The starting design is a 67-residue minibinder set against a cyclophilin TM1367-like domain-containing protein from the Asgard group.

Target sequence: MQEHAMVDLSDTDIRLEFAFEGDVVLQGTINRIHGPLIVEDITARLPIEARAAYLDGEMKITLDISRGNAKPTSDVKRGDIAYMPLGDSLCIYLKDTHPFSRVNVLGRVTSDDSILDALVSVKRGGRVSIRRADE

Starting design: PSEADVEELRRLVDRLIASPDFTDENIEEVERRAHELYDAGFDQVRAILKAFQEGVAEHDAREAARQ

Backbone model:
């Protein structure tokens, strides 16, 4: 009989809130299993104040964690939240695409599609605050 | 990719930052070129790209404040 009570993956999920200029508030989750060191560095720095840059289906938020790849991919899906080491950036995808450099998918947007689509209106260089939503 | 290639990227970025020519095309070109070089000089290329991205963000914030 396998012991199922010792496997509780909810403790590895981290709920994030992204507050962009223009009153767009996006929620998502990231999970340590996808990149433990990347996720630890992000969570240790929360709340993060940064600047947002939307371009062609990718919302990029430059971090200051300078991590390498964990499980890199060349293919992302709409709603993915990923870390791009080359740009030292947390990226949120509005469409399925191939980013300019491999990324490490950490989790997913959990907000409605209409809120995700609203990111197209966030001005490049506008402020974004990232905080842990389950605190 | 060589040290000369990485230095060429650095000079390109310096010229763009000095002239605040941050069109979407120029941003995409810098990012693509950084990607092509990153395996050979990852730490140097990442630092150059980060400095460029910071310059773009600062320029955009100044433009937004003037509106």
């Amino acid at each position: 009989m396998q012991e199922h009570a010792m496997v509780d993956l909810s403790d590895t999920d981290i709920r994030l809130e992204f507050a962009f200029e223009g009153d767009v508030v996006l929620q998502g989750t990231i999970n340590r299993i996808h990149g433990p060191l990347i996720v630890e560095d992000i969570t240790a720095r929360l709340p993060i104040e940064a600047r947002a840059a939307y371009l062609d289906g990718e919302m990029k938020i430059t971090l200051d964690i300078s991590r390498g790849n964990a499980k890199p991919t060349s293919d992302v899906k709409r709603g993915d939240i990923a870390y791009m080491p080359l740009g030292d950036s947390l990226c949120i995808y509005l469409k399925d695409t191939h980013p300019f450099s491999r990324v490490n998918v950490l989790g997913r947007v959990t907000s409605d599609d209409s809120i995700l689509d609203a990111l197209v209106s966030v001005k490049r260089g506008g402020r974004v605050s990232i905080r842990r939503a389950d605190e | 990719p060589s040290e000369a290639d990485v230095e060429e990227l650095r000079r390109l970025v310096d010229r763009l930052i000095a002239s605040p020519d941050f069109t979407d095309e120029n941003i995409e070109e810098v990012e693509r070129r950084a990607h092509e070089l990153y395996d050979a000089g990852f730490d140097q290329v990442r630092a150059i790209l980060k400095a460029f991205q910071e310059g773009v963000a600062e320029h955009d914030a100044r433009e937004a404040a003037r509106q």

The binder's second helix lies along target Leu55, Phe100 and Leu86, while its third reaches target Asp64, Asp88 and Arg124 through salt bridges. All structures and outcomes here are computed, so experiments might tell a different story. Each mutant changes binder residues in the working design, the best sequence so far.

## Mutant 1

According to the model, phenylalanine in place of Asp24 with isoleucine in place of His35 likely diminishes binding. Neither helix 2 replacement can repeat the old polar contacts, Asp24's salt bridge to target Arg124 and His35's hydrogen bond to the target Phe100 backbone. No reliable pose emerges, and both changes are dropped.

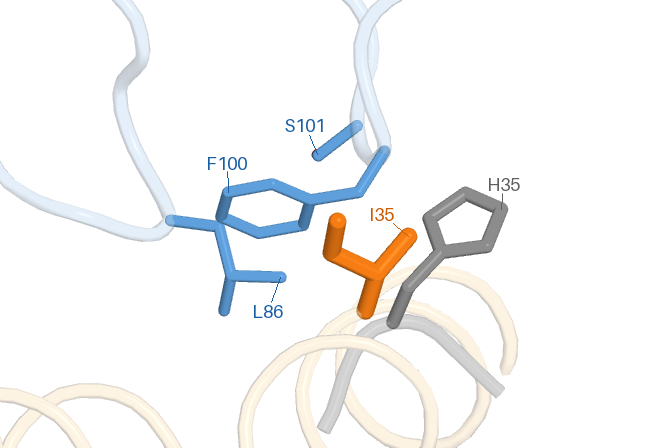
Isoleucine (orange) in place of His35 (gray), laid onto the working design's pose beside target Leu86, Phe100 and Ser101 (blue). The close-ups each come from a single predicted structure, whose polar contacts are dashed; the text follows the consensus of the predictions, so the two can differ.

## Mutant 2

Grafting in glutamine in place of Glu31 and asparagine in place of His35 greatly loosens the predicted grip. Glu31 pairs with target Lys60, and both original residues rest against target Phe100. The mutant's placement is uncertain, but asparagine may be too small to replace the histidine ring.

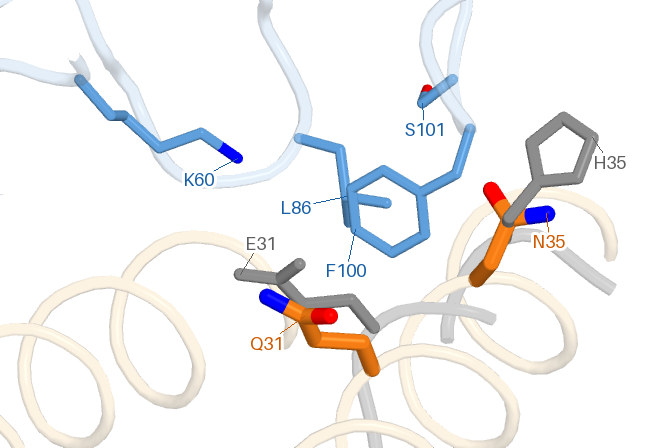
Asparagine in place of His35 and glutamine in place of Glu31, with target Lys60, Phe100 and Ser101.

## Mutant 3

With lysine in place of Phe22 and arginine in place of Val45, predicted affinity falls sharply. Loop residue Phe22 hydrogen-bonds through its backbone to target Arg124, and Val45 in helix 3 grazes target Leu86. Positive charge may suit neither neighbor, though there is no dependable structure to check.

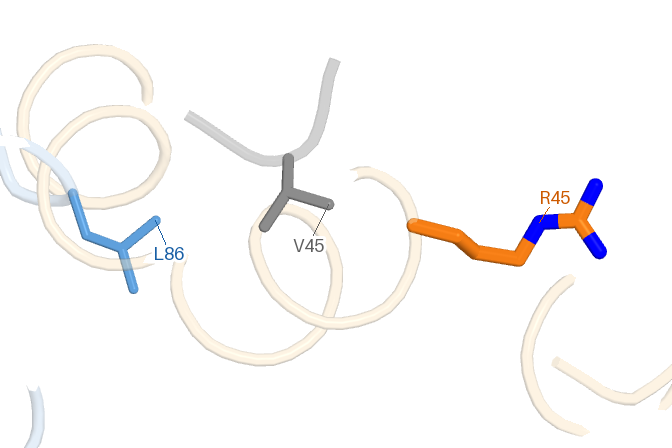
Arginine in place of Val45, overlaid on the working pose near target Leu86.

## Mutant 4

For proline in place of Glu31 and arginine in place of Tyr38, the computed effect on binding is strongly unfavorable. The model settles on no clear arrangement. Proline may distort helix 2, while arginine puts a charge where Tyr38 meets hydrophobic target Leu86.

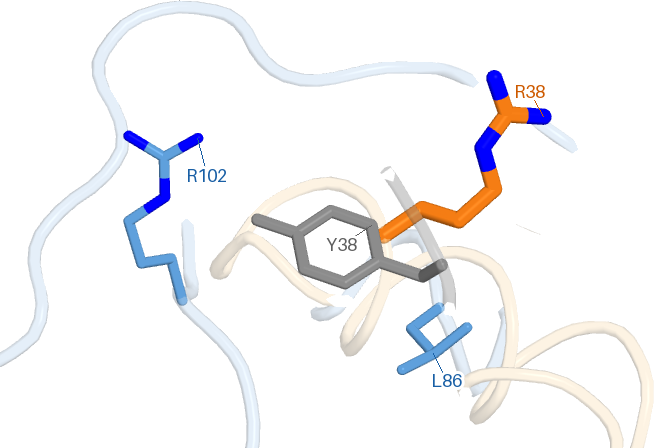
Arginine in place of Tyr38, overlaid on the working pose near target Leu86 and Arg102.

## Mutant 5

Applied to the working design, lysine in place of Arg46 and glutamate in place of Asp60 strongly disfavor modelled binding. In helix 3, Arg46 hydrogen-bonds to the target Arg67 backbone, and Asp60 pairs with target Arg124. Both charges survive, yet the pose becomes uncertain, suggesting that shape or reach matters at one or both positions.

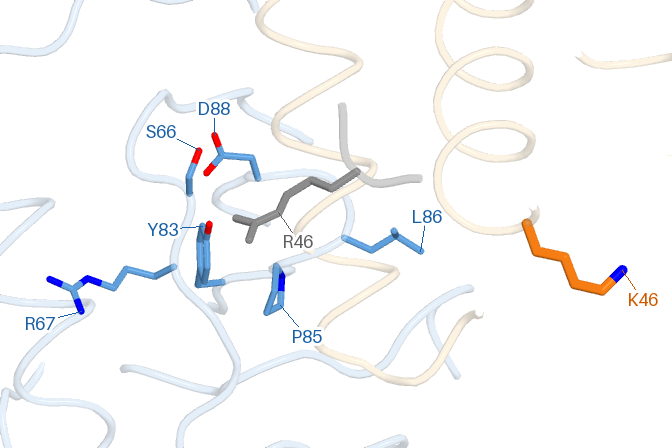
Lysine in place of Arg46, overlaid on the working pose near target Ser66, Arg67 and Leu86.

## Mutant 6

Serine in place of Phe22 with glutamine in place of Ala34 appears to impair predicted binding severely. Ala34 only brushes target Leu86, so glutamine might crowd that gap, while losing the Phe22 ring could loosen the binder's loop. The structure is too uncertain to decide.

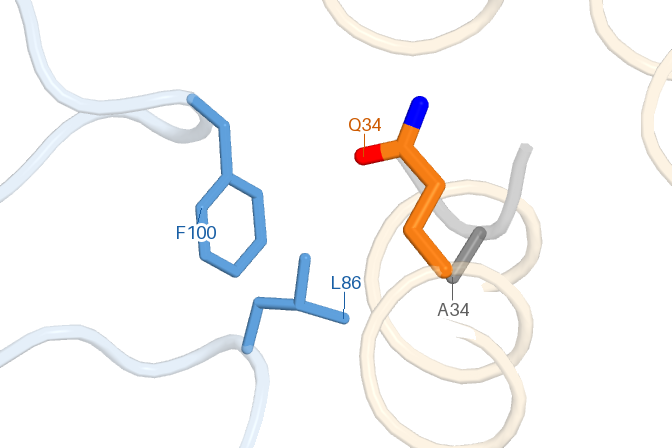
Glutamine in place of Ala34, with target Leu86 and Phe100.

## Mutant 7

From what the model says, tryptophan in place of Tyr38 with methionine in place of Arg46 likely weakens binding greatly. Both original residues lean on target Leu86. No trustworthy pose results, perhaps because methionine cannot supply arginine's hydrogen bond to the target backbone.

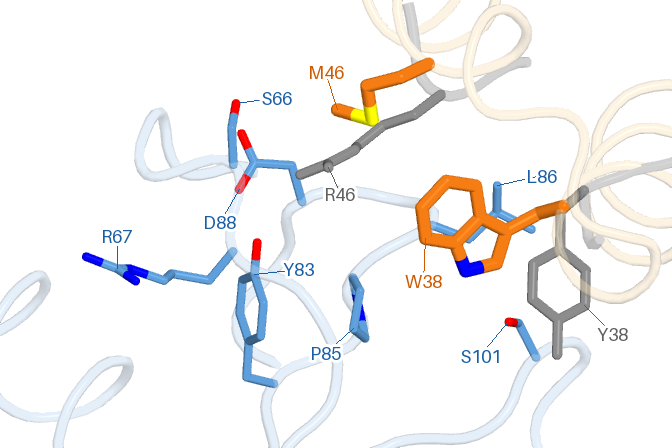
Methionine in place of Arg46 and tryptophan in place of Tyr38, overlaid on the working pose near target Arg67, Pro85 and Leu86.

## Mutant 8

Introducing methionine in place of Glu31 and tryptophan in place of Tyr38 leaves the predicted grip about the same. Methionine still meets target Phe100 but gives up the bridge to target Lys60, while tryptophan covers target Pro85 as well as Leu86. Binder Phe22 and Glu28 lose their contacts, and the starting design stays. Tryptophan's tolerance here points to Arg46's replacement as the previous mutant's problem.

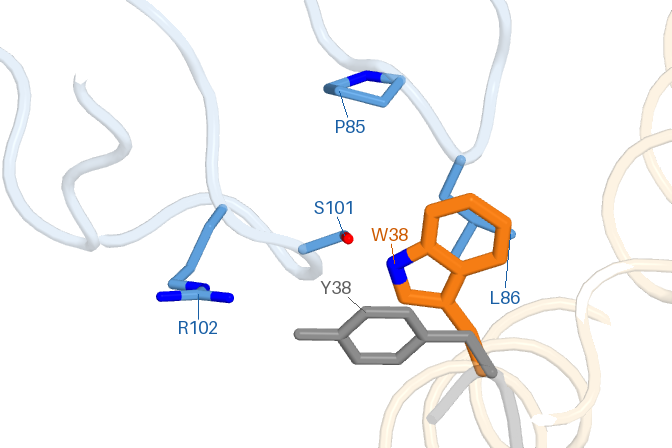
Tryptophan in place of Tyr38, with target Pro85 and Leu86.

## Mutant 9

With tyrosine in place of Arg46 and threonine in place of Gln53, computed affinity drops steeply. A rigid ring probably cannot follow arginine's path to the target Arg67 backbone. Gln53 only skims target Lys60, Thr62, Gly87 and Ser89, but without a credible pose its share of the loss is unknown.

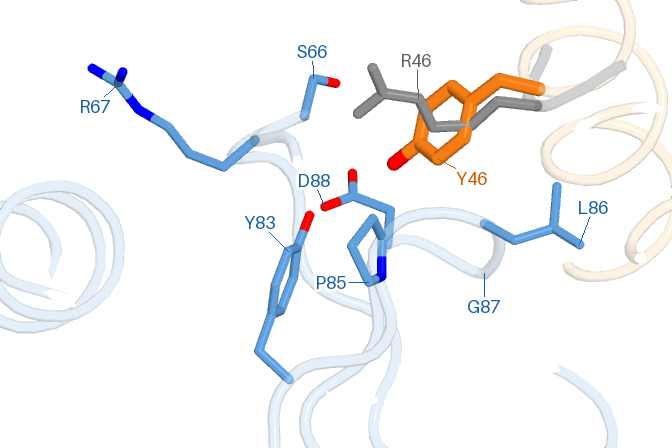
Tyrosine in place of Arg46, overlaid on the working pose near target Ser66, Arg67 and Leu86.

## Mutant 10

The prediction for isoleucine in place of His35 and tyrosine in place of Lys50 is very unfavorable, with no secure placement. Beyond losing His35's hydrogen bond, the binder gives up Lys50's salt bridges to target Asp64 and Asp88. That acidic pair probably prefers a positive partner to neutral tyrosine.

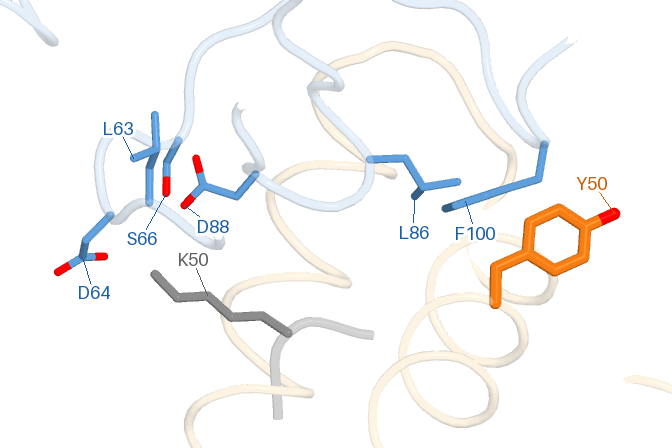
Tyrosine in place of Lys50, overlaid on the working pose near target Asp64 and Asp88.

## Mutant 11

Applied together, arginine in place of Val45 and lysine in place of Gln53 heavily disfavor predicted binding. The light contacts of the original residues explain little, and the new pose is unresolved. Arginine may crowd target Leu86, or lysine may repel target Lys60. The starting design remains the working design.

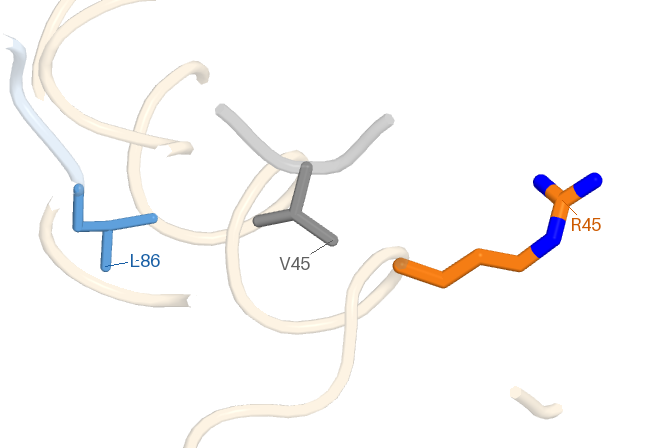
Arginine in place of Val45, laid onto the working pose beside target Leu86.

## Mutant 12

Arginine in place of Glu28 with leucine in place of Val56 appears to improve modelled binding greatly, and both are carried forward. Glu28 rests on target Leu55, whereas arginine only grazes it and target Asp56. Val56 brushes target Arg124, whereas leucine has no steady partner.

Elsewhere, binder Ile27 gains target Leu55, and His35 moves its hydrogen bond to target Ser101. Binder Phe22 loses its hydrogen bond, and Glu31 leaves target Lys60 to sit near target Glu58. A positive charge near target Asp56 plausibly helps, but these contacts do not explain so large a gain.

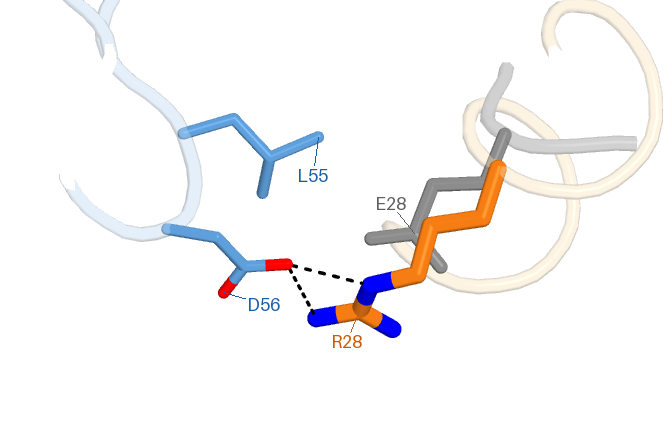
Arginine in place of Glu28, with target Leu55 and Asp56.

## Mutant 13

By the model's account, leucine in place of Arg28 with glycine in place of Gln53 likely diminishes binding greatly. Leucine settles against target Leu55, and several earlier polar contacts return. However, Gln53 in the working design now hydrogen-bonds to target Thr62, Ser89 and the Gly87 backbone. Glycine erases this network and may weaken helix 3, a plausible cause, although the charge at position 28 also disappears. Neither change is kept.

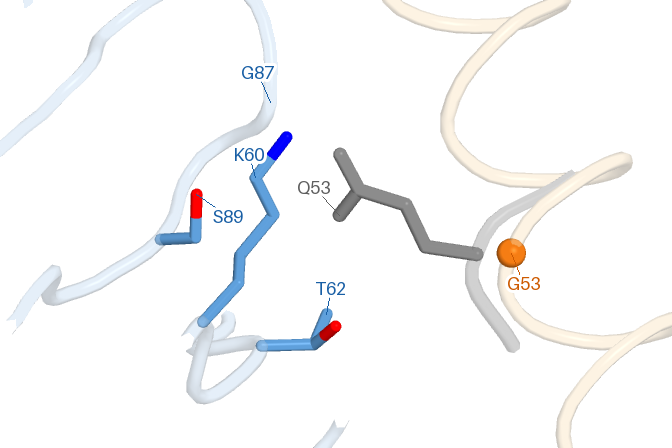
Glycine in place of Gln53, with target Lys60, Thr62, Gly87 and Ser89.

## Mutant 14

Grafting in glutamine in place of His35 and lysine in place of Arg46 loosens the expected grip severely, leaving the pose in doubt. Glutamine lacks the ring that lies against target Phe100 and Ser101. Lysine lacks arginine's flat guanidinium group, which may be needed to engage the target Arg67 backbone.

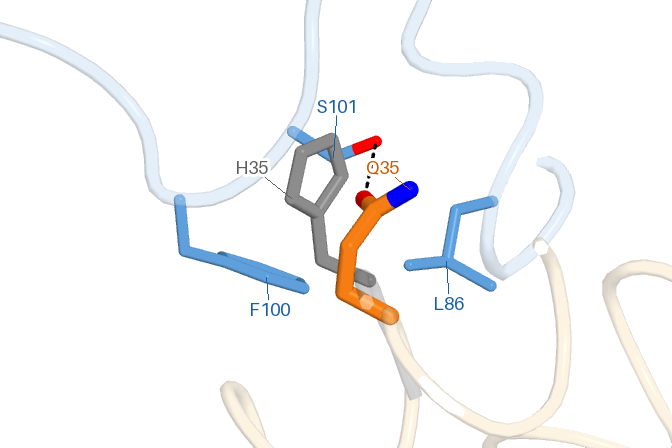
Glutamine in place of His35, with target Leu86, Phe100 and Ser101.

## Mutant 15

With glutamine in place of Glu31 and alanine in place of Val45, predicted affinity rises, and both join the working design. Glutamine keeps the contact with target Phe100 while removing a negative charge near target Glu58. Alanine, like valine, just grazes target Leu86. Relief of repulsion is a reasonable inference, though neither change is tested alone. Mutant 2 carries the same glutamine, so its loss may reflect Asn35 or the earlier background.

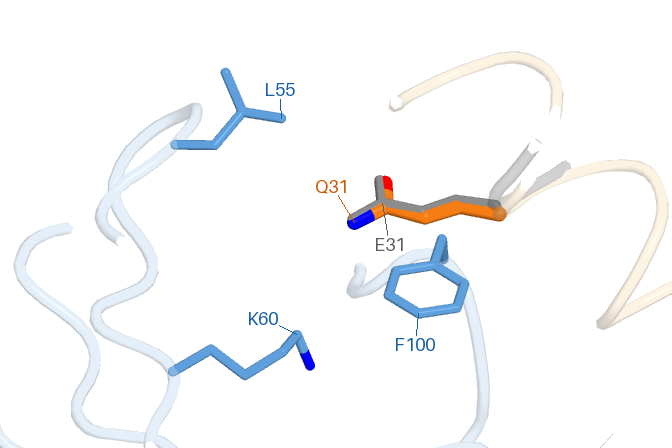
Glutamine in place of Glu31, with target Leu55, Lys60 and Phe100.

## Mutant 16

For isoleucine in place of Ala34 and glutamate in place of Arg46, the computed effect is strongly unfavorable, and no convincing pose forms. Ala34 now sits against target Leu86, where isoleucine may not fit. Arg46 donates hydrogen bonds to the backbones of target Arg67 and Pro85, which glutamate's carboxylate cannot do.

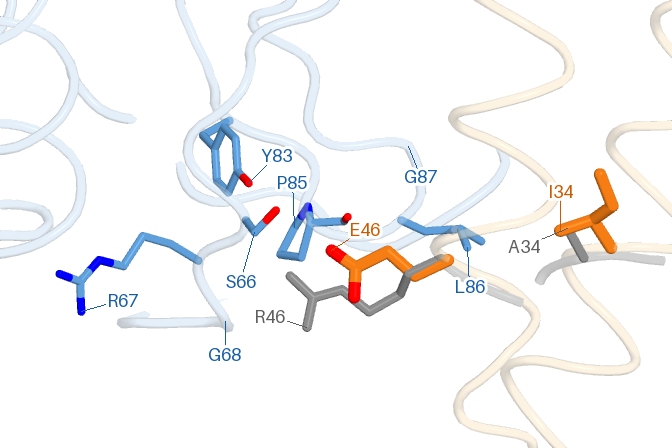
Glutamate in place of Arg46 and isoleucine in place of Ala34, with target Arg67, Pro85 and Leu86.

## Mutant 17

Applied to the working design, glutamate in place of Phe22 and lysine in place of Gln67 are roughly neutral for predicted binding. Phe22's backbone hydrogen bond to target Arg124, present again by now, gives way to a salt bridge, perhaps an even trade. Binder position 67 has no steady target contact either way. Neither change is kept.

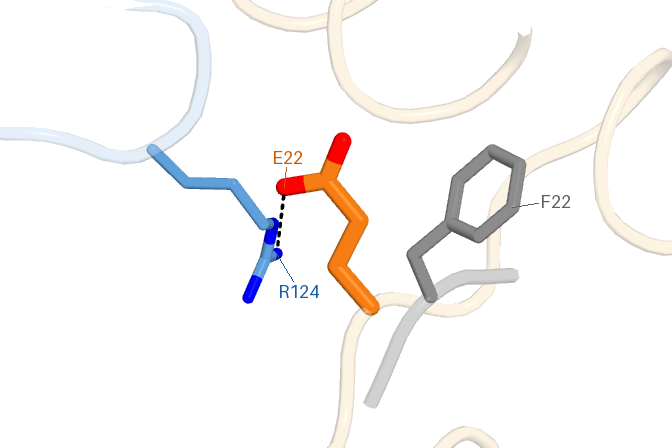
Glutamate in place of Phe22, with target Arg124.

## What this target wants

The best design is mutant 15, predicted to bind far better than the start. It carries Arg28, Gln31, Ala45 and Leu56. In its modelled complex, Arg28 forms a salt bridge with target Asp56, and Leu56 rests against target Arg124.

Final design: PSEADVEELRRLVDRLIASPDFTDENIREVQRRAHELYDAGFDQARAILKAFQEGLAEHDAREAARQ

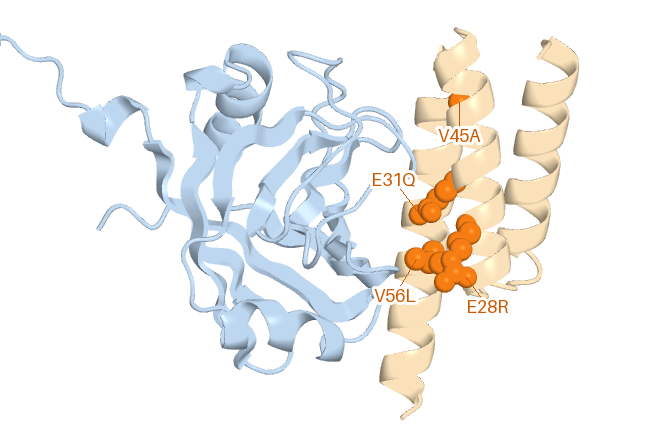
The final complex, with the target pale blue, the binder pale orange and side chains that differ from the start as orange spheres.

The predictions favor covering target Leu86 and Phe100 with a small Ala34, a histidine ring at 35, an aromatic residue at 38 and hydrophobic Leu49. Around that patch, they favor well-matched polar partners: Arg46 for the target backbone, Lys50 for target Asp64 and Asp88, Gln53 for target Thr62 and Ser89, and Asp60 for target Arg124. Near target Asp56 and Glu58, they lean toward a positive residue at binder position 28 and a neutral one at 31.

Because the changes come in pairs, these individual preferences remain inferences. The predictions argue most consistently against replacing binder Arg46 or His35, even conservatively, and also discourage arginine at 45, bulk at 34, and proline or glycine at the helical contact positions.